# An antibody Fv against the strand face of YqfC

The target was the sporulation protein YqfC from an Oscillospiraceae bacterium, or possibly one domain of it. Its site comprised β-strands and adjoining loops, with charged side chains lying beside hydrophobic ones.

Target sequence: MKKRMGKRAVSARKSKKEQLSGLLDIPLDMVADVPHITMNDNRELSIENYKSIEVYEPVRICLRCKTYCIVITGNRLEINAITDEEILIHGDINSLSFL

Starting Fv: VH: EVQLAESGGGLVQPGGSLRLSCAASGFTLRNSDMHWVRQVTGNGLEWVSTIYNKGDIDYSDSVKGRFTVSRENAKNALFLQINGLRAGDTAVYYCARVEVLRPGRSELWGRGTLVTVSS VL: DIQMTQSPSSLSASLGDRVTITCRASQTVYDFLNWYQQKPGKAPKLLIYGVTTLEIGVPSRFSGSGSGTDFTLTISSLQPEDFATYYCQQTDLSGLITFGQGTRLEIK

Predicted complex (target, then binder):
Amino acid sequence: MKKRMGKRAVSARKSKKEQLSGLLDIPLDMVADVPHITMNDNRELSIENYKSIEVYEPVRICLRCKTYCIVITGNRLEINAITDEEILIHGDINSLSFL
Amino acid sequence: EVQLAESGGGLVQPGGSLRLSCAASGFTLRNSDMHWVRQVTGNGLEWVSTIYNKGDIDYSDSVKGRFTVSRENAKNALFLQINGLRAGDTAVYYCARVEVLRPGRSELWGRGTLVTVSS
Amino acid sequence: DIQMTQSPSSLSASLGDRVTITCRASQTVYDFLNWYQQKPGKAPKLLIYGVTTLEIGVPSRFSGSGSGTDFTLTISSLQPEDFATYYCQQTDLSGLITFGQGTRLEIK
């Protein structure tokens, strides 16, 4: 089950864990289907590797993932895009919880 | 307007097979999570399988290895191949859609198709 | 596997009554708990999802509550169209779905 860092790793090994751009050079979600979350301000949220949307309300979105749920609370929450791998959420995001 | 219609049920002998169909009209199946749920007469609901919007499939333990779900986007239809049928598989089989692109959990259910396994 | 046990299995109530149906899980479940109504000869109809959220078009006399292992569906003032069987339903993290055994509500 050991993931290998491929030859596509960015040359700066020291920042591999903290650089999201380094993760883009590794085409696998190298942590075996864990969610990959990117947030722009408190207004835009992108989540990869979720399993399903279980709750979708303007004040609460709940995603089911492999080992936990992601609960997003806020106002005027909207799913703006869904692709095969990614969900894009916009709105006034108040909290992100892992249950 | 927006409808699901199951078909393919009928009387079958133990060990036999049927192919159930769930035809969608008024919406595109590939944008939805789809479920098969069955109900034995006089009894409660039992989940059978889920095919997710993304294409992944889950099965209940009671049908794993015997039932196969498929989605044919060109036909806008969901299928359930049911093999190795037993008396315990006698039930009304429903397909159901869960909409994932609209706020709220919108569910649409078909009217069901009856599968009877003769003893 | 999680088992869902509903109480009572059946009940009779008069128009206007407050009716409470409970659902108990064999272990703690997430807030992926739903309630369905089913009338004879018809497919189930979603009433409440996510423990508390009413589906569009469901009258406000219906409400859901609970957490952990104990969940409740309440009808605040019973109407003639509420005669039905009610099911709770949960989804676990692996995607396995379990329904309660049902509660038959008869109007008397």

All structures and effects on binding described here were computed, not measured. Numbering runs sequentially along each chain rather than by an antibody scheme, and residues without a chain name belong to the target.

In the starting model, heavy-chain CDR-H2 met Tyr50, Ser52 and Arg64, while CDR-H3 reached Tyr56 and Ile82. Light-chain CDR-L1 lay over Glu54, Arg64, Cys69 and Leu99, with CDR-L3 alongside Arg64, Thr67 and Tyr68. Each candidate was made from, and compared with, the current lead, initially this Fv.

## The CDR loops around the site

Light-chain D31N+F32W was predicted to impair binding severely. Light-chain Asp31 had only grazed Arg60, whereas light-chain Phe32 had packed against Glu54, Arg64 and Cys69. The larger indole may not have fitted there, but no reliable pose emerged to show it.

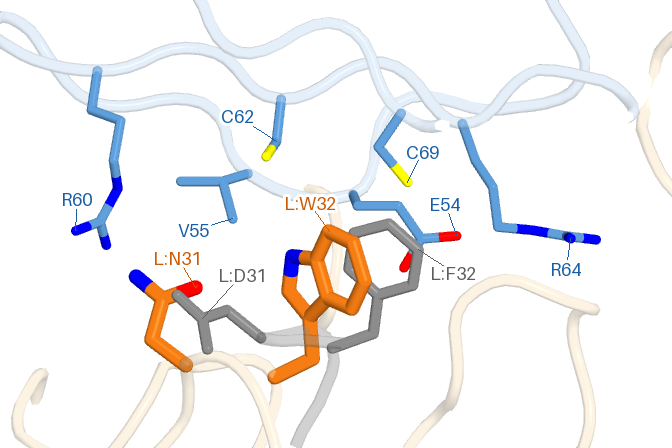
Light-chain D31N+F32W near target Glu54, Arg60, Arg64 and Cys69, with old side chains gray, new ones orange and target residues blue. Dashes in these pictures mark polar contacts in a single prediction; the discussion ignores those that don't recur across predictions.

Heavy-chain K54W+P103F was predicted to impair binding. Heavy-chain Lys54 had lain along Tyr50 and hydrogen-bonded to its backbone, and heavy-chain Pro103 had rested on Tyr56. The aromatic replacements removed a flexible amine and a loop-stiffening ring, and the complex could not be modelled with confidence.

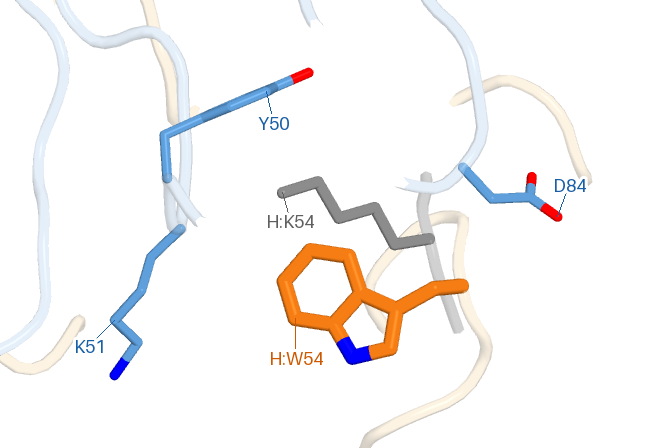
Heavy-chain K54W, laid onto the earlier pose, near target Tyr50, Lys51 and Asp84.

Heavy-chain R30K + light-chain D31P was predicted to improve binding and became the current lead. Light-chain Pro31 exchanged the aspartate's marginal contact with Arg60 for packing on Leu99, a reasonable partner for a nonpolar ring. Neither residue at heavy-chain position 30 touched the target consistently, although a contribution could not be excluded.

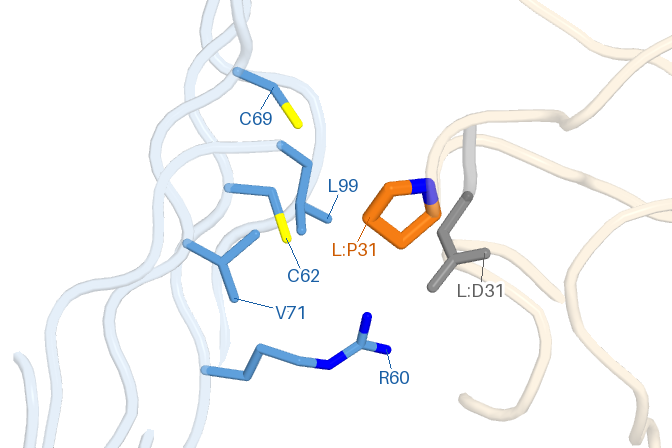
Light-chain D31P near target Arg60, Cys69 and Leu99.

For light-chain Y49E+G50A, the prediction was impaired binding. Light-chain Tyr49, a framework residue, had brushed Tyr56 and Glu57; the glutamate made no lasting contact and may have been repelled by Glu57. Light-chain Ala50 lost the glycine's backbone hydrogen bond to Arg60, only skimming that residue and Val55.

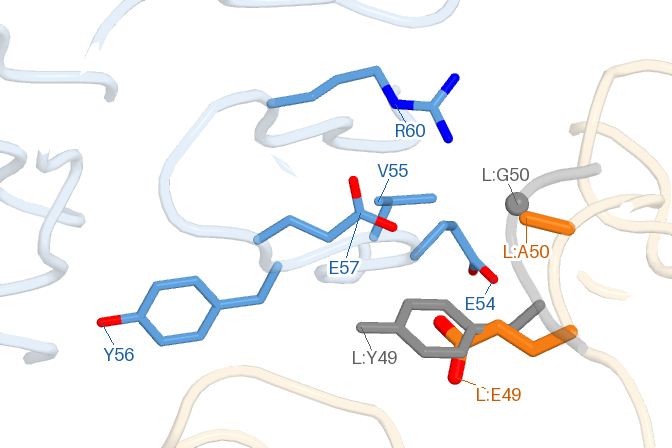
Light-chain Y49E+G50A near target Val55, Tyr56, Glu57 and Arg60.

Heavy-chain L101Y + light-chain L93F was also predicted to impair binding. Heavy-chain Tyr101 packed on Ile53 and Tyr56 instead of the leucine's Ile82. Light-chain Phe93 kept the backbone bond to Arg64 and extended its packing from Thr67 and Tyr68 to Arg64 and Cys69. However, light-chain Pro31 left Leu99 and light-chain Thr53 left Glu57, suggesting that the added bulk displaced other contacts.

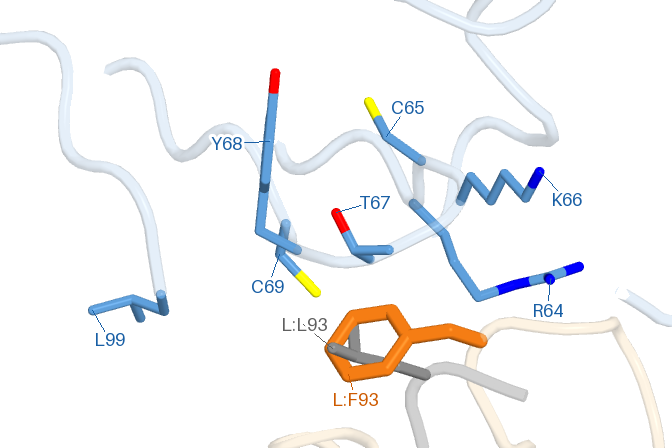
Light-chain L93F near target Arg64, Thr67, Tyr68 and Cys69.

## CDR-L1 between Arg60 and Leu99

A large predicted loss of binding followed heavy-chain D33W + light-chain Y30F. Heavy-chain Asp33 had sat just within reach of Ser52, and light-chain Tyr30 had covered Cys69 and Leu99. Adding an indole was chemically more drastic than removing a hydroxyl, but without a dependable pose the cause remained open.

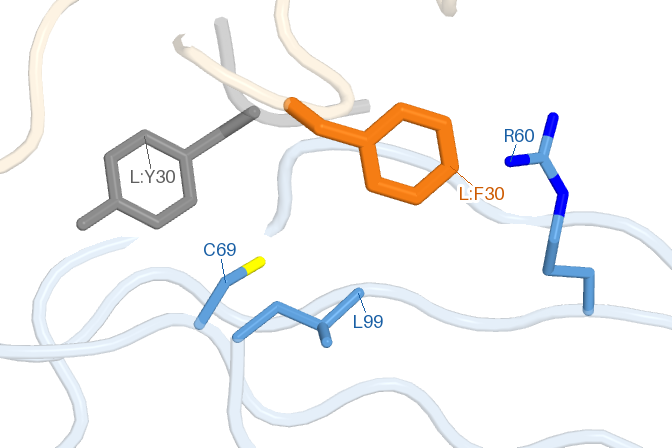
Light-chain Y30F near target Arg60, Cys69 and Leu99.

Light-chain Y30D+F32W was predicted to impair binding sharply. It put a carboxylate where light-chain Tyr30 had covered nonpolar Cys69 and Leu99, and enlarged the ring facing Glu54, Arg64 and Cys69. As with the earlier light-chain Trp32 candidate, no convincing pose formed, casting suspicion on tryptophan without isolating it.

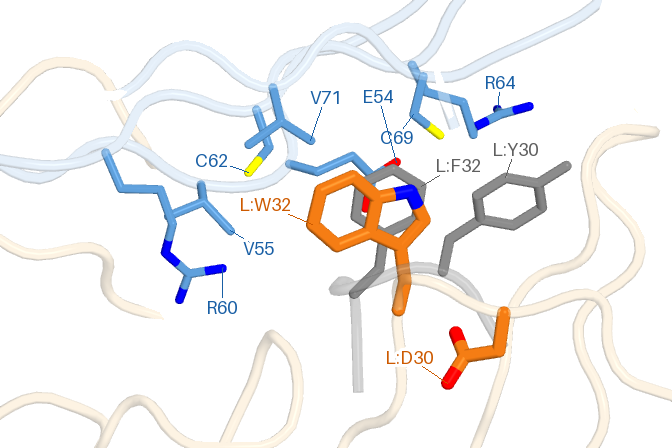
Light-chain Y30D+F32W near target Glu54, Arg64 and Cys69.

Heavy-chain V98T + light-chain P31D was predicted to improve binding greatly and took over as the current lead. The restored light-chain Asp31 gave up the proline's packing on Leu99 and formed a salt bridge with Arg60. The pose shifted: heavy-chain Leu101 moved from Ile82 to Tyr56, and heavy-chain Pro103 gained Ile53 and Glu54. Hydrogen bonds from heavy-chain Tyr52 to Arg64 and heavy-chain Gly104 to Tyr56 disappeared.

Aspartate alone could hardly explain this, since the starting Fv had it without the bridge. Heavy-chain Thr98, like the valine, made no steady target contact, but it or the retained heavy-chain Lys30 may have altered how the loops sat.

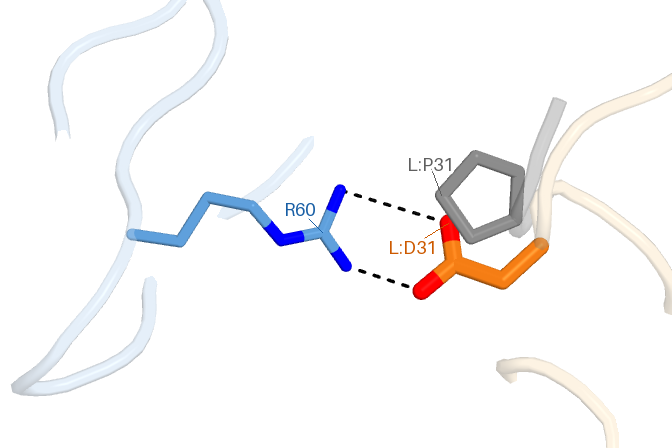
Light-chain P31D and target Arg60, with the old binder laid onto the new pose.

## The Lys51 and Arg64 side

Heavy-chain D56L + light-chain S94G was predicted to improve binding and was carried forward as the current lead. Heavy-chain Leu56 packed on Lys51 as the aspartate had, perhaps better matching the lysine's aliphatic stem. Light-chain Ser94 had been only loosely near Lys51 and Arg64, whereas the glycine made a backbone hydrogen bond to Lys51. Light-chain Phe32 also reached Leu99. Either substitution could have supplied the gain.

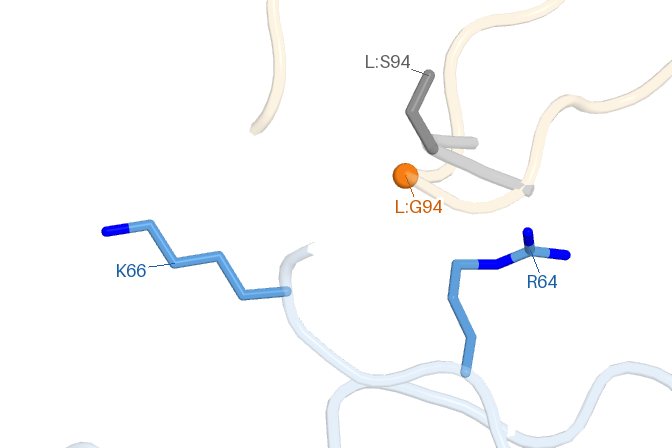
Light-chain S94G near target Arg64 and Lys66.

With light-chain D31F+G94S, binding was predicted to be impaired. Light-chain Phe31 spread over Glu54, Val55, Cys62 and Cys69 but could not pair with Arg60, and light-chain Phe32 lost Glu54 and Leu99. Light-chain Ser94 bonded through its backbone to Arg64 rather than Lys51. New polar links from heavy-chain Tyr52 and Asp58 to Arg64 apparently did not compensate.

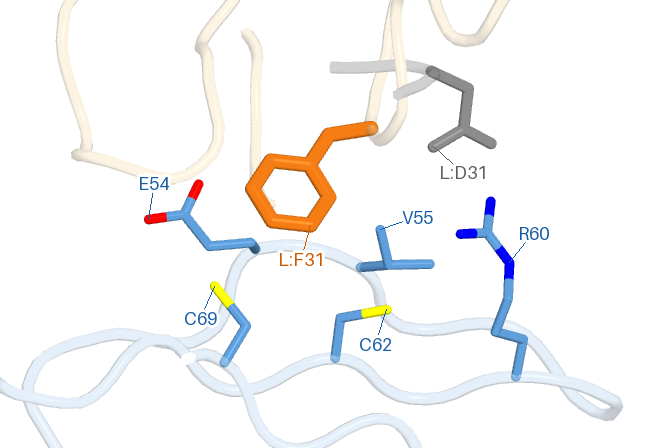
Light-chain D31F near target Glu54, Val55, Arg60, Cys62 and Cys69.

Light-chain F32Y+T91Q was predicted to impair binding markedly. Light-chain Tyr32 hydrogen-bonded to the Glu54 backbone and packed on Val55, abandoning the phenylalanine's packing on Glu54, Cys62 and Leu99. Light-chain position 91 stayed peripheral with either residue. Heavy-chain Asp58 switched its salt bridge from Lys51 to Arg64, and heavy-chain Lys54 lost its bond to Tyr50, so the disturbance extended across both chains.

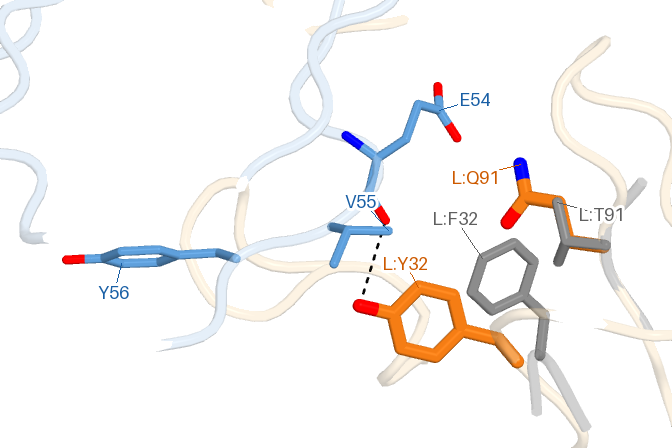
Light-chain F32Y+T91Q near target Glu54, Val55 and Tyr56, with the old binder laid onto the new pose.

## The Ile53–Tyr56 strand and the light-chain rim

The pairing of heavy-chain P103A + light-chain G94S was predicted to impair binding. Heavy-chain Pro103 had lain along Ile53, Glu54, Val55 and Tyr56; alanine held none of them, although heavy-chain Val100 and Arg102 took over some packing. Light-chain Ser94 preserved the backbone bond to Lys51 this time, making the missing proline the likelier cause.

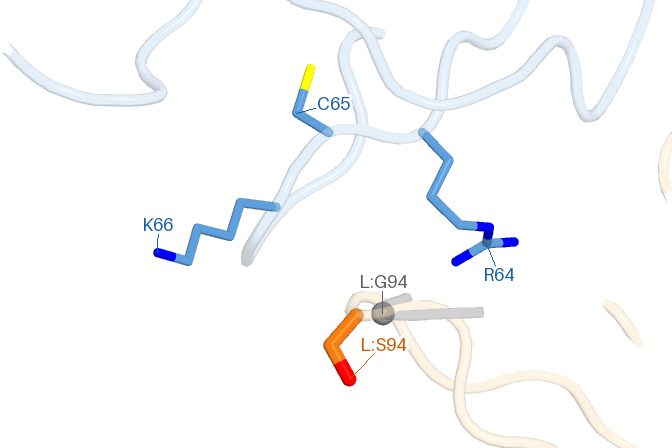
Light-chain G94S near target Arg64, Cys65 and Lys66.

Predicted binding was heavily impaired by light-chain Y30G+D31Y. Glycine left nothing to pack on Leu99, and light-chain Tyr31 replaced the salt bridge with packing on Val55, Arg60 and Cys62. The pose moved, drawing heavy-chain Leu101 off Tyr56 and heavy-chain Pro103 off Ile53 and Glu54. CDR-L1 thus seemed to help position CDR-H3 on the target.

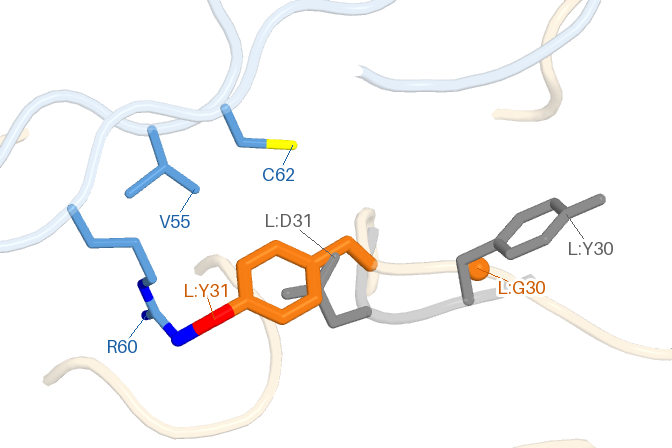
Light-chain Y30G+D31Y near target Val55, Arg60 and Cys62, with the old binder laid onto the new pose.

Heavy-chain P103I + light-chain G95R was predicted to impair binding profoundly. Isoleucine lacked the backbone restraint of the proline lying along Ile53 to Tyr56, while arginine added bulk and like charge where light-chain Gly95 had just reached Arg64. Both explanations were tentative, as the model settled on no trustworthy arrangement.

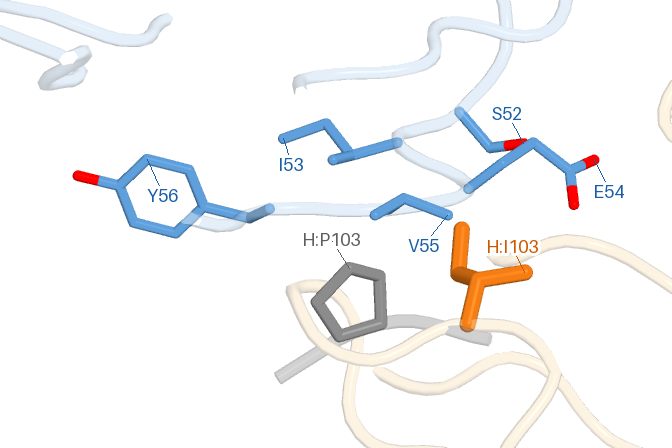
Heavy-chain P103I near target Ile53, Glu54, Val55 and Tyr56.

Light-chain L93F+G95T brought a steep predicted decline in binding. Light-chain Phe93 retained the leucine's backbone bond to Arg64 and packing on Cys69 and Leu99, adding packing on Arg64 and Tyr68. Light-chain Thr95 lost the glycine's faint contact with Arg64. Meanwhile, light-chain Phe32 released Glu54 and Leu99, and light-chain Gly94 released Lys51. Again, a larger side chain gained contacts while its neighbours lost theirs.

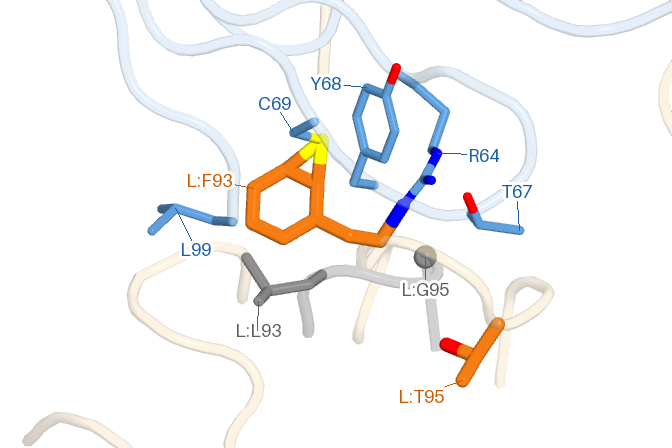
Light-chain L93F+G95T near target Arg64, Tyr68, Cys69 and Leu99.

Light-chain Y30A+L93S was likewise predicted to impair binding strongly. Both shorter side chains lost Leu99; light-chain Ser93 also traded Cys69 for Tyr68, while keeping its backbone bond to Arg64. The pose shifted, with heavy-chain Arg102 reaching Tyr56, Leu77 and Glu78 as heavy-chain Leu101 and Pro103 lost strand contacts. Covering Leu99 probably helped anchor the Fv.

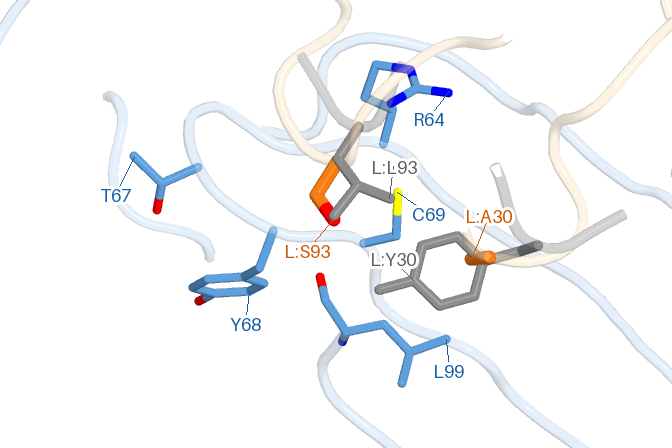
Light-chain Y30A+L93S near target Arg64, Tyr68, Cys69 and Leu99.

Heavy-chain L56G + light-chain D31Y was predicted to impair binding substantially. Heavy-chain Gly56 could not maintain the leucine's packing on Lys51. Light-chain Tyr31 forfeited the Arg60 bridge and settled on Glu54, Val55 and Cys62, while light-chain Phe32 lost Glu54 and Leu99. As with light-chain Phe31, the new ring appeared to compete with its neighbour.

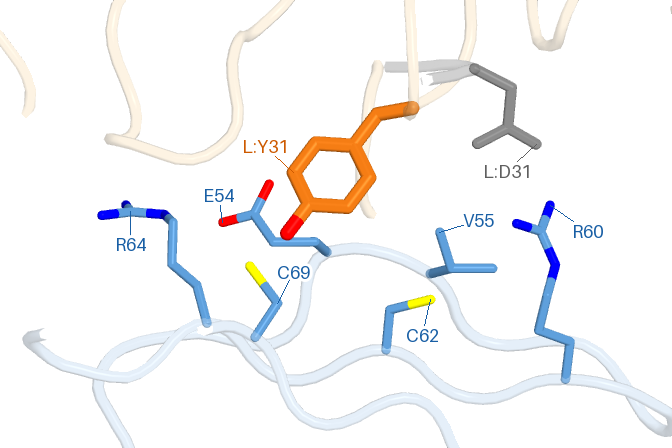
Light-chain D31Y near target Glu54, Val55, Arg60 and Cys62.

For heavy-chain G104K + light-chain D31T, the prediction was greatly impaired binding. Neutral light-chain Thr31 packed on Arg64 instead of bridging to Arg60. Heavy-chain Gly104 had skirted Ile53 and Glu54, but the lysine found no stable partner, and heavy-chain Pro103 lost Ile53, Glu54 and Val55. Lost charge pairing and a disturbed CDR-H3 could both have contributed.

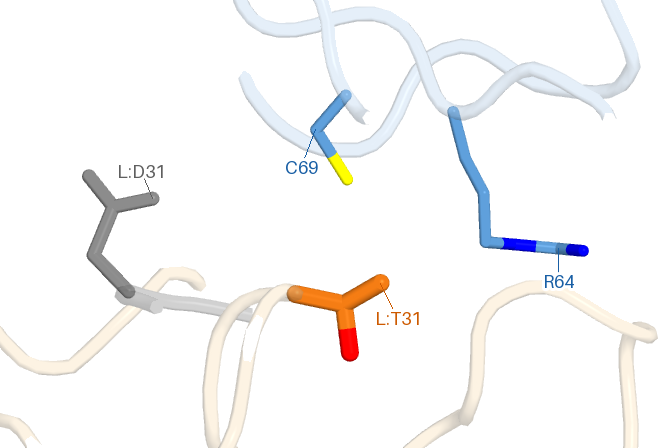
Light-chain D31T near target Arg64 and Cys69, with the old binder laid onto the new pose.

## The interface as a whole

The best design carried heavy-chain R30K+D56L+V98T and light-chain S94G, with light-chain position 31 back at aspartate. Its interface was modelled with confidence, and it was predicted to bind far better than the starting Fv.

Final Fv: VH: EVQLAESGGGLVQPGGSLRLSCAASGFTLKNSDMHWVRQVTGNGLEWVSTIYNKGLIDYSDSVKGRFTVSRENAKNALFLQINGLRAGDTAVYYCARTEVLRPGRSELWGRGTLVTVSS VL: DIQMTQSPSSLSASLGDRVTITCRASQTVYDFLNWYQQKPGKAPKLLIYGVTTLEIGVPSRFSGSGSGTDFTLTISSLQPEDFATYYCQQTDLGGLITFGQGTRLEIK

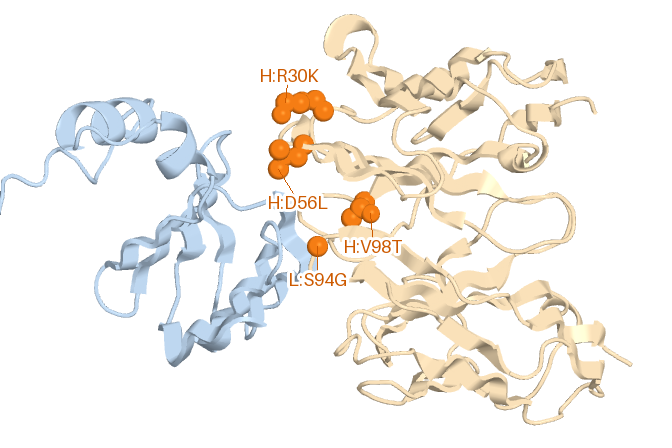
The final complex, with the target pale blue, the binder pale orange and side chains that differ from the start as orange spheres.

Because substitutions came in pairs, individual preferences remained inferences. The predictions favored an acidic light-chain Asp31 opposite Arg60, with light-chain Tyr30, Phe32 and Leu93 providing aromatic and aliphatic cover for Leu99, Cys62 and Cys69. Along Ile53 to Tyr56, they favored compact, rigid heavy-chain Pro103, with heavy-chain Leu101 on Tyr56. Lys51 was best served by heavy-chain Asp58 for its charge, heavy-chain Tyr52 and Leu56 for packing, and the backbone of light-chain Gly94. Heavy-chain Lys54 bonded to the Tyr50 backbone, and the backbones of light-chain Asp92 and Leu93 held Arg64.

The predictions disfavored aromatics at light-chain position 31, larger rings at light-chain position 32, and stripping the hydrophobic cover from Leu99. They also argued against replacing heavy-chain Pro103, enlarging light-chain Leu93, or adding side chains at light-chain Gly95 and heavy-chain Gly104. Extra local contacts were repeatedly a poor exchange when the surrounding loops lost theirs.